# Side-chain swaps in a minibinder against a bacterial DUF433 protein

A tyrosine on a target helix, ringed by side chains from two binder helices, is the landmark of this site. The target is a bacterial DUF433 domain-containing protein, and the binder is a 91-residue minibinder.

Target: MATAIDIGTLITQSPEVCDGRPRVAGTGVTVMRIAGWHRLGSNPEEIARKTGLTLAQIHAALAYYHANQETIDSDLDHEASEYDRLANEHRPKQR

Starting binder: SIREELLSEMRRAGEKLRELAEKNRESNPDVAENLEEQVEAIDKAIEISKDYDDEEAESVMELFRFIVSRSNGEFFPLGYELLKFVEVLSQ

A model of the two together, with the target as the first chain:
Amino acid sequence: MATAIDIGTLITQSPEVCDGRPRVAGTGVTVMRIAGWHRLGSNPEEIARKTGLTLAQIHAALAYYHANQETIDSDLDHEASEYDRLANEHRPKQR
Amino acid sequence: SIREELLSEMRRAGEKLRELAEKNRESNPDVAENLEEQVEAIDKAIEISKDYDDEEAESVMELFRFIVSRSNGEFFPLGYELLKFVEVLSQ
Repeated sequence: MATAIDIGTLITQSPEVCDGRPRVAGTGVTVMRIAGWHRLGSNPEEIARKTGLTLAQIHAALAYYHANQETIDSDLDHEASEYDRLANEHRPKQR
Repeated sequence: SIREELLSEMRRAGEKLRELAEKNRESNPDVAENLEEQVEAIDKAIEISKDYDDEEAESVMELFRFIVSRSNGEFFPLGYELLKFVEVLSQ
């Protein structure tokens, strides 16, 4: 009964999980996260070691990313901009 | 107080990361090591934050909550963002 994996099932979306963002099925790891590490230069083997995901799962996420690159890059850029804004608003006092 | 809320949220996140590291220690040692580094980072953030006043705590809590909301995968919730976060707190 076990057969070849349908790679189309490795990436999923649900409105109530990760704000509906595409993710590796059965996990909380979004395509956006994997794409972010990819953009920073991490190769799939390194990402697999860090996450415990299989290479099949990672390559499926990267394929999804490249097929939807404009949207996902926009989300990553917005996240980076919000992080920078909040980090610049941190006001440590001299100690 | 806002500082006590911040410390409480950081400690809760650290407890979850320790739990995940323990679950992965035997079967996924590289994942567990990465999670242990995240635990160390959050412990440092807690130590730094213990002396914050309400204004400092408020700014850090907004940033911390943003990081947590964007890093919500069970296997990989905080990673690289936590290291940057500690760097911000350490300046």

Nothing was measured in a lab: every structure and outcome here was computed. Each design was made from the running best, initially the starting binder, and swaps were kept only where I say so.

## 1. F66I

Introducing F66I was predicted to lower binding sharply. Binder F66, on helix 3, had rested against target E79, E82, Y83 and L86, and the variant could not be placed reliably. A smaller, branched side chain probably cannot cover that stretch of helix.

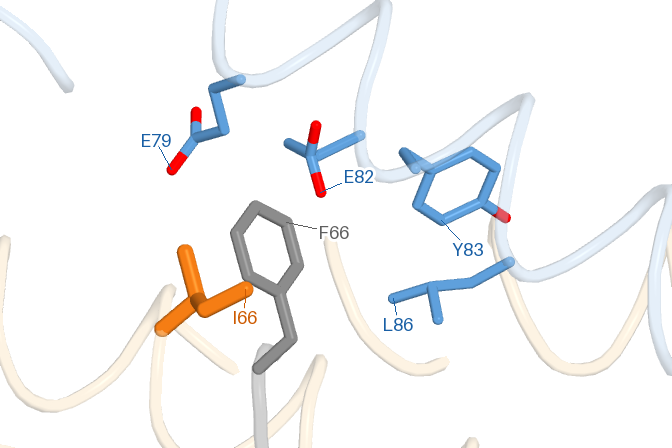
F66I, with the old side chain gray, the new one orange, and target E79, E82, Y83 and L86 blue. Dashes in these pictures mark polar contacts in a single prediction; the text goes by what most predictions agree on, which may be fewer bonds.

## 2. E56M and S59E

With E56M and S59E swapped in, the binder ended up much weaker in the prediction. On helix 3, E56 had held target R95 by a salt bridge and the K93 backbone by a hydrogen bond, while S59 hydrogen-bonded to target H90. No dependable pose emerged, and either swap could be responsible.

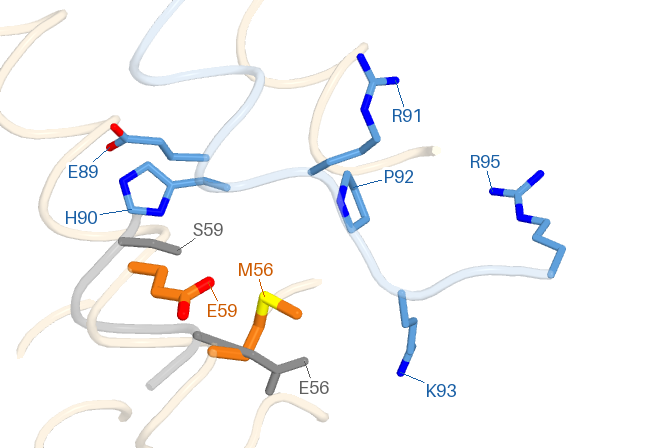
E56M and S59E beside target H90, K93 and R95.

## 3. V60L and R70E

Predicted affinity after V60L and R70E stood below that of the running best. Binder V60 had touched target H90, and binder R70 had paired with target E79. Reversing that charge may repel E79, but the pose was uncertain and the bulkier leucine could also matter.

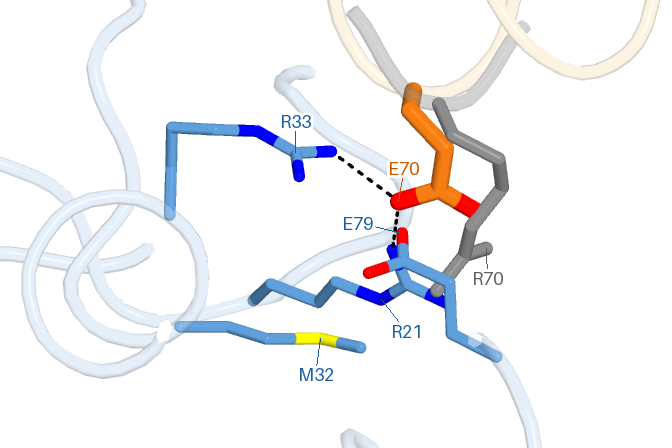
R70E near target R21, R33 and E79.

## 4. E62I and L63Y

For E62I with L63Y, the computed call was greatly weakened binding. Binder L63 had nestled among target Y83, L86 and A87, with binder E62 also against L86. Tyrosine may be too large there, though without a settled pose or separate variants that is a guess.

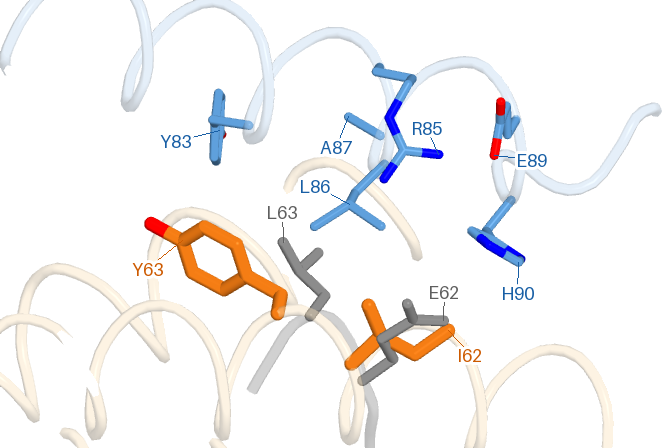
E62I and L63Y near target Y83, L86, A87 and E89.

## 5. K84F

The K84F variant's predicted affinity decreased. Binder K84, on helix 4, had lain against target Y83, and the variant found no clear docking position. A rigid ring perhaps fits there less easily than a flexible lysine.

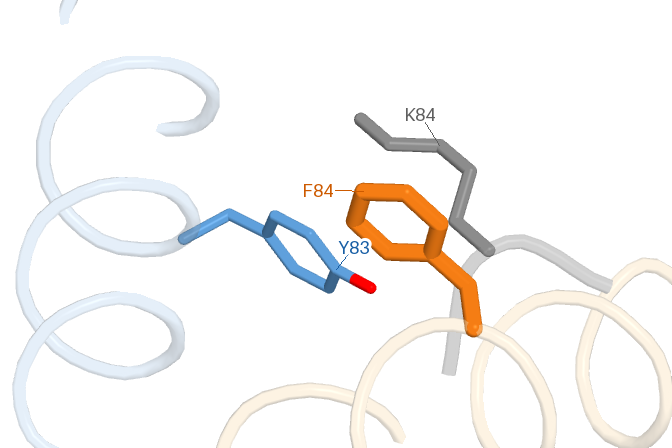
K84F laid onto the earlier design's pose, beside target Y83.

## 6. E56P

The modelled interface for E56P was worse than that of the running best. Proline cannot reproduce the glutamate's bonds to target K93 and R95, and it constrains the backbone near the start of helix 3. Either could explain why the complex no longer modelled convincingly.

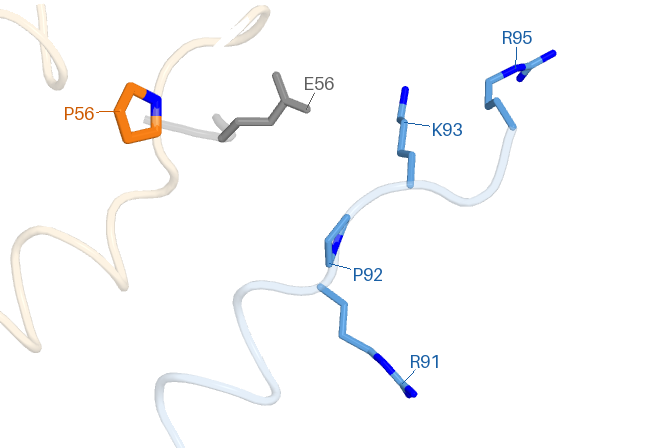
E56P beside target P92, K93 and R95.

## 7. E62R and N72Q

Introducing E62R and N72Q was predicted to raise binding. Binder E62 had sat near the like charge of target E89, whereas arginine formed a salt bridge with it. Binder loop residue 72 stayed against target C18, and binder Y52 gained a hydrogen bond to target H90. The charge pairing is a plausible explanation, but neither swap was isolated. Both were carried forward.

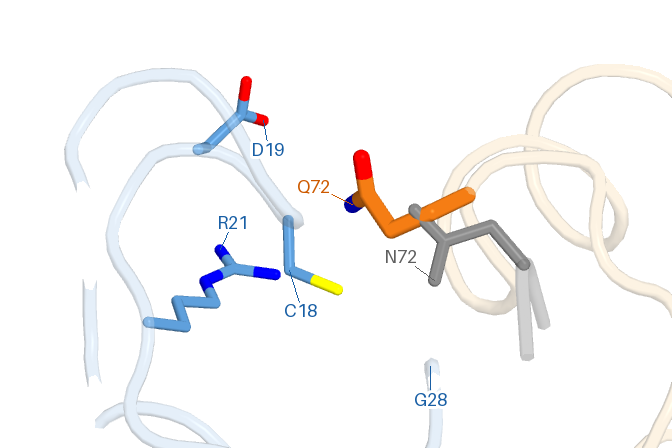
N72Q near target C18, D19, R21 and G28.

## 8. E55I and K84I

Swapping in E55I and K84I gave a far weaker predicted binder. The swaps removed binder E55's salt bridge to target K93 and the lysine lying on target Y83. With no trustworthy pose, I can't say which mattered more.

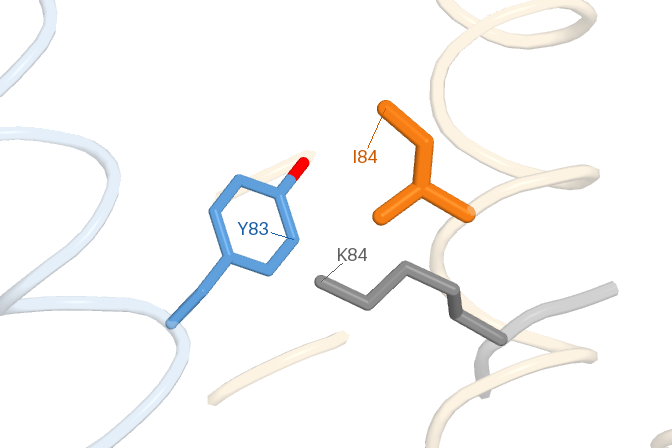
K84I beside target Y83.

## 9. D51L

Computed affinity after D51L stood about level with that of the running best. Binder residue 51, on helix 2, hydrogen-bonded to target R95 through its backbone both before and after, which probably explains the tolerance. The aspartate stayed.

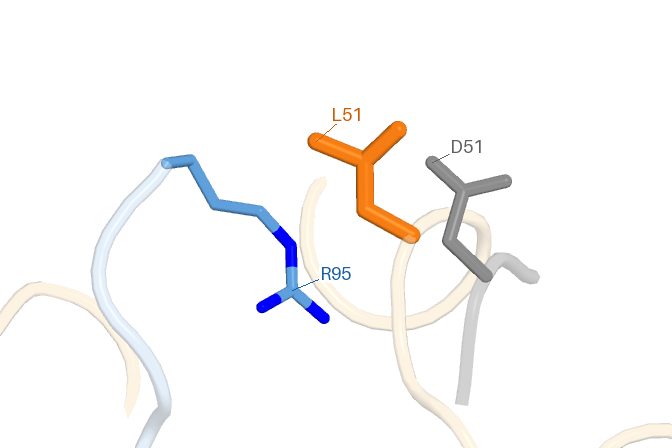
D51L beside target R95.

## 10. V31Q

For V31Q, the prediction was weakened binding. Binder V31, on helix 2, had leaned on target T51, and glutamine kept that contact while adding a hydrogen bond to its backbone. The contacts don't explain the decline, a reminder that an extra hydrogen bond guarantees nothing.

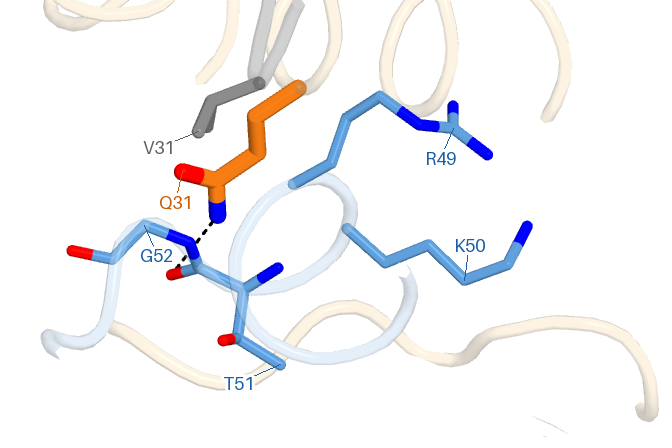
V31Q near target K50, T51 and G52.

## 11. D51E and F66H

With D51E and F66H, expected affinity decreased. Binder E51 retained the backbone bond to target R95. Binder H66 still met target Y83 and L86 and hydrogen-bonded to the E79 backbone, but lost phenylalanine's packing against E79 and E82. The smaller, more polar ring is a suspect, though this pair alone cannot establish that.

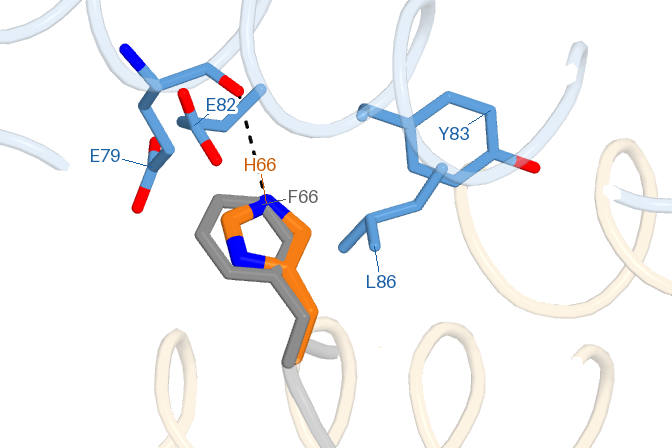
F66H against target E79, E82, Y83 and L86.

## 12. Y52N

The computed interface for Y52N came out worse than that of the running best. This binder loop tyrosine had both rested on and hydrogen-bonded to target H90, while asparagine only grazed target R95. It is probably too short to reach the histidine.

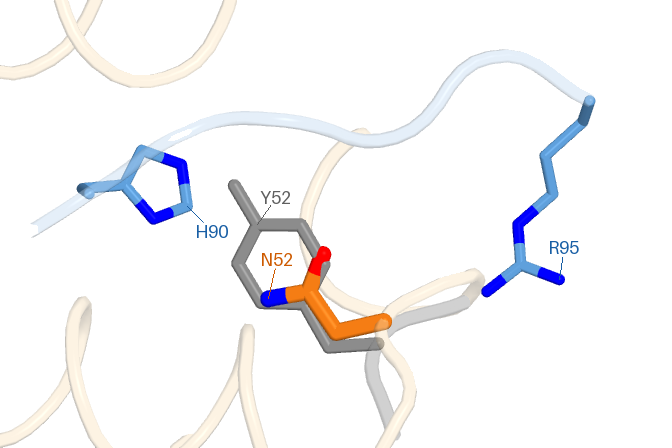
Y52N near target H90 and R95.

## 13. N34R

Introducing N34R was predicted to lower binding. Binder N34, on helix 2, had sat against target K50, which arginine hardly reached, and binder D30 lost contact with target R49. A positive charge likely suits this basic patch poorly.

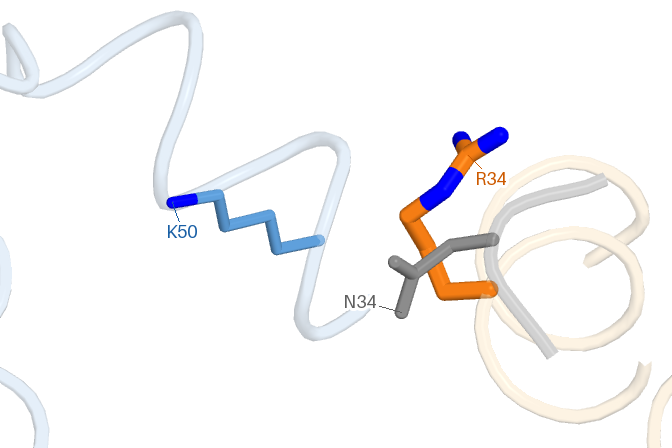
N34R beside target K50.

## 14. Y80F and F85E

With Y80F and F85E swapped in, the modelled binder ended up much weaker. On helix 4, Y80 had contacted target L40, and the F85 backbone had hydrogen-bonded to target Y83. The variant's placement was unreliable. A charge replacing phenylalanine might disturb helix packing, but the lost tyrosine hydroxyl cannot be ruled out.

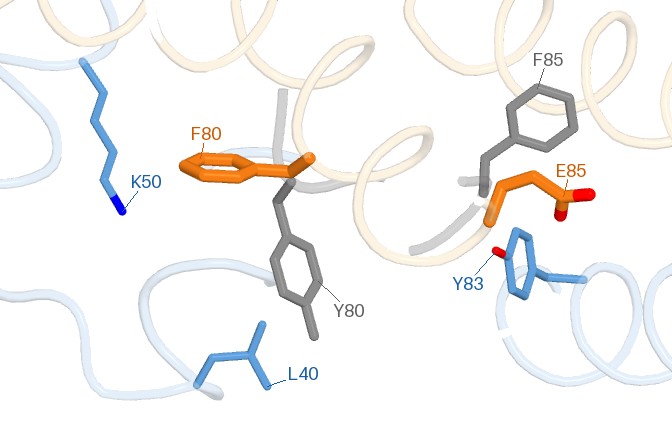
Y80F and F85E with target L40, K50 and Y83.

## 15. N28K and Q72N

Predicted affinity after N28K and Q72N stood above that of the running best. Binder loop residue 28 went from no steady contact to brushing target G52. The restored N72 remained on target C18, and binder E74 picked up target G28. These small changes don't clearly explain the gain. Both swaps were kept, alongside E62R.

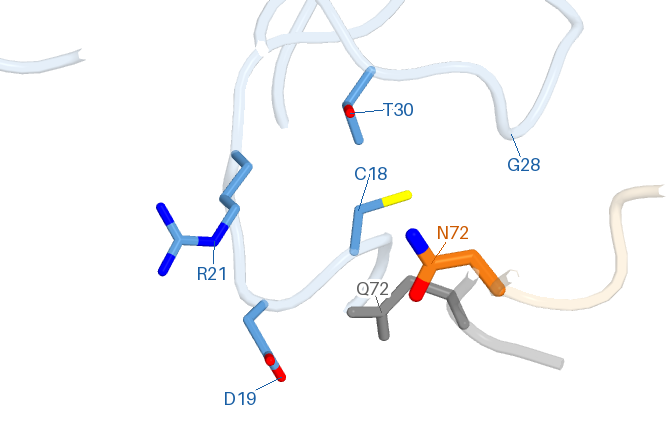
Q72N near target C18, G28 and T30.

## 16. N34S and F85D

For N34S with F85D, the computed verdict was far weaker binding. In the running best, binder N34 hydrogen-bonded to the backbone of target K50, while binder F85 only skimmed target Y83. The variant had no well-defined pose. Both designs with an acid at 85 fared badly, but each carried a second swap.

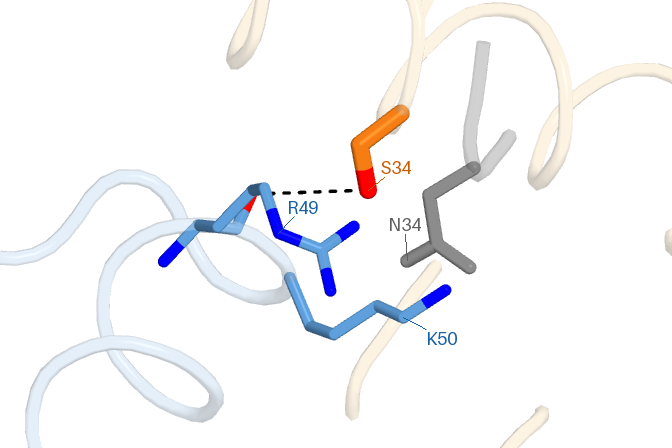
N34S beside target R49 and K50.

## 17. E81F

The E81F variant's predicted affinity increased. On helix 4, binder E81 had formed a salt bridge with target R33, whereas phenylalanine settled against target E79 and Y83. Binder K84 also gained a salt bridge to target D84. Better packing around the tyrosine apparently helped outweigh the lost charge pair, and the swap was carried forward.

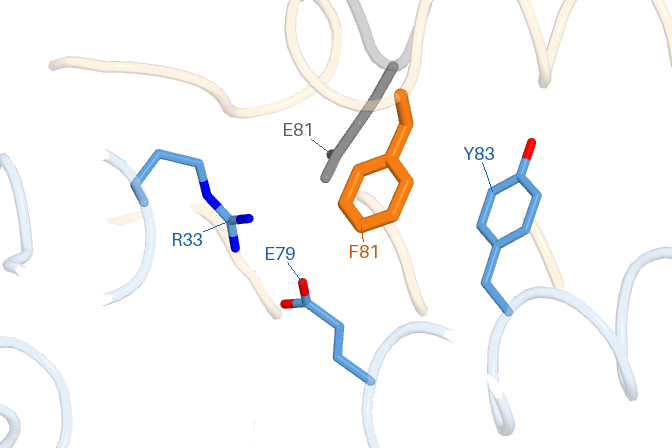
E81F among target R33, E79 and Y83.

## 18. D51E

The modelled interface for D51E was about equal to that of the running best. As with leucine, the backbone bond to target R95 survived. The swap was not kept, but it points to F66H as the cause of the decline in design 11, albeit on a different background.

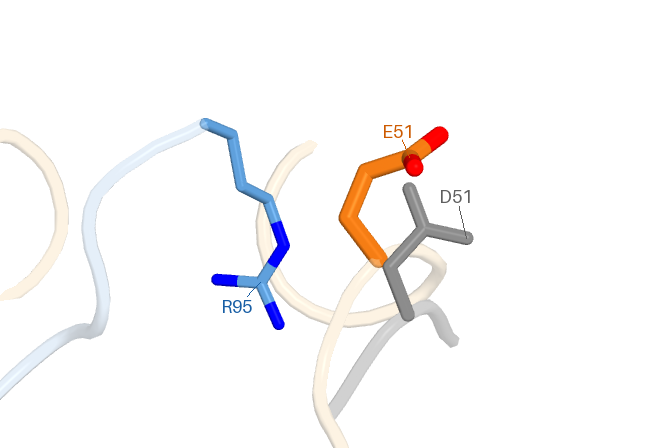
D51E beside target R95.

## 19. E56L and F81W

Introducing E56L and F81W was predicted to lower binding steeply. Binder W81 kept contact with target E79 and Y83, but binder L56 lost target P92, K93 and R95 and merely brushed H90. Binder D51 and D53 also let go of target R95 and K93, respectively. That suggests position 56, in line with E56P, although tryptophan was never tested alone.

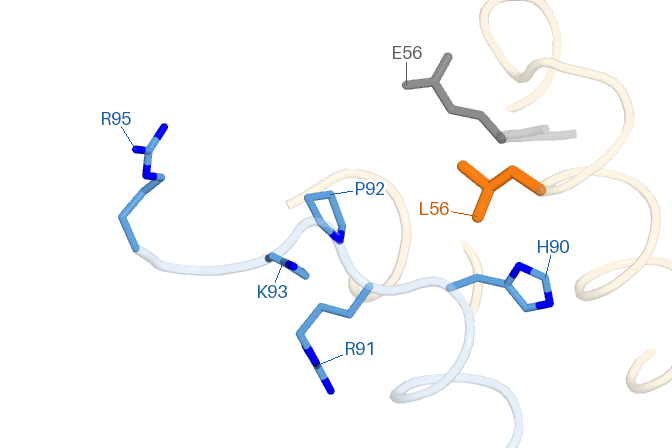
E56L near target H90, P92, K93 and R95.

## The overall best

Design 17 ranked highest, far above the start, with a confidently predicted interface. It differed from the starting binder by N28K, E62R and E81F.

Final binder: SIREELLSEMRRAGEKLRELAEKNRESKPDVAENLEEQVEAIDKAIEISKDYDDEEAESVMRLFRFIVSRSNGEFFPLGYFLLKFVEVLSQ

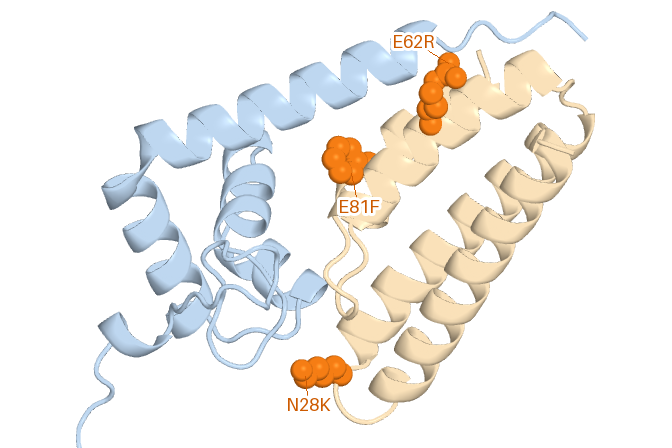
The final complex, with the target pale blue, the binder pale orange, and the N28K, E62R and E81F side chains as orange spheres.

## What this target wants from a binder

The predictions favor hydrophobic cover around target Y83, with phenylalanine at binder positions 66 and 81, supported by L63 and I67. Complementary charges line that patch: binder R62, R70 and K84 meet target E89, E79 and D84, respectively.

At the target's C-terminal loop, they favor acidic binder residues, especially E56 along with D53 and E55, facing K93 and R95. Binder Y52 and S59 supply hydrogen bonds to target H90. Binder position 51 bonds through its backbone and tolerated both replacements.

The predictions argue against isoleucine or histidine at binder position 66, proline at 56, phenylalanine at 84, asparagine at 52, glutamine at 31 and arginine at 34. Acids at 70 or 85 and tyrosine at 63 also look risky, although that evidence came only from paired swaps.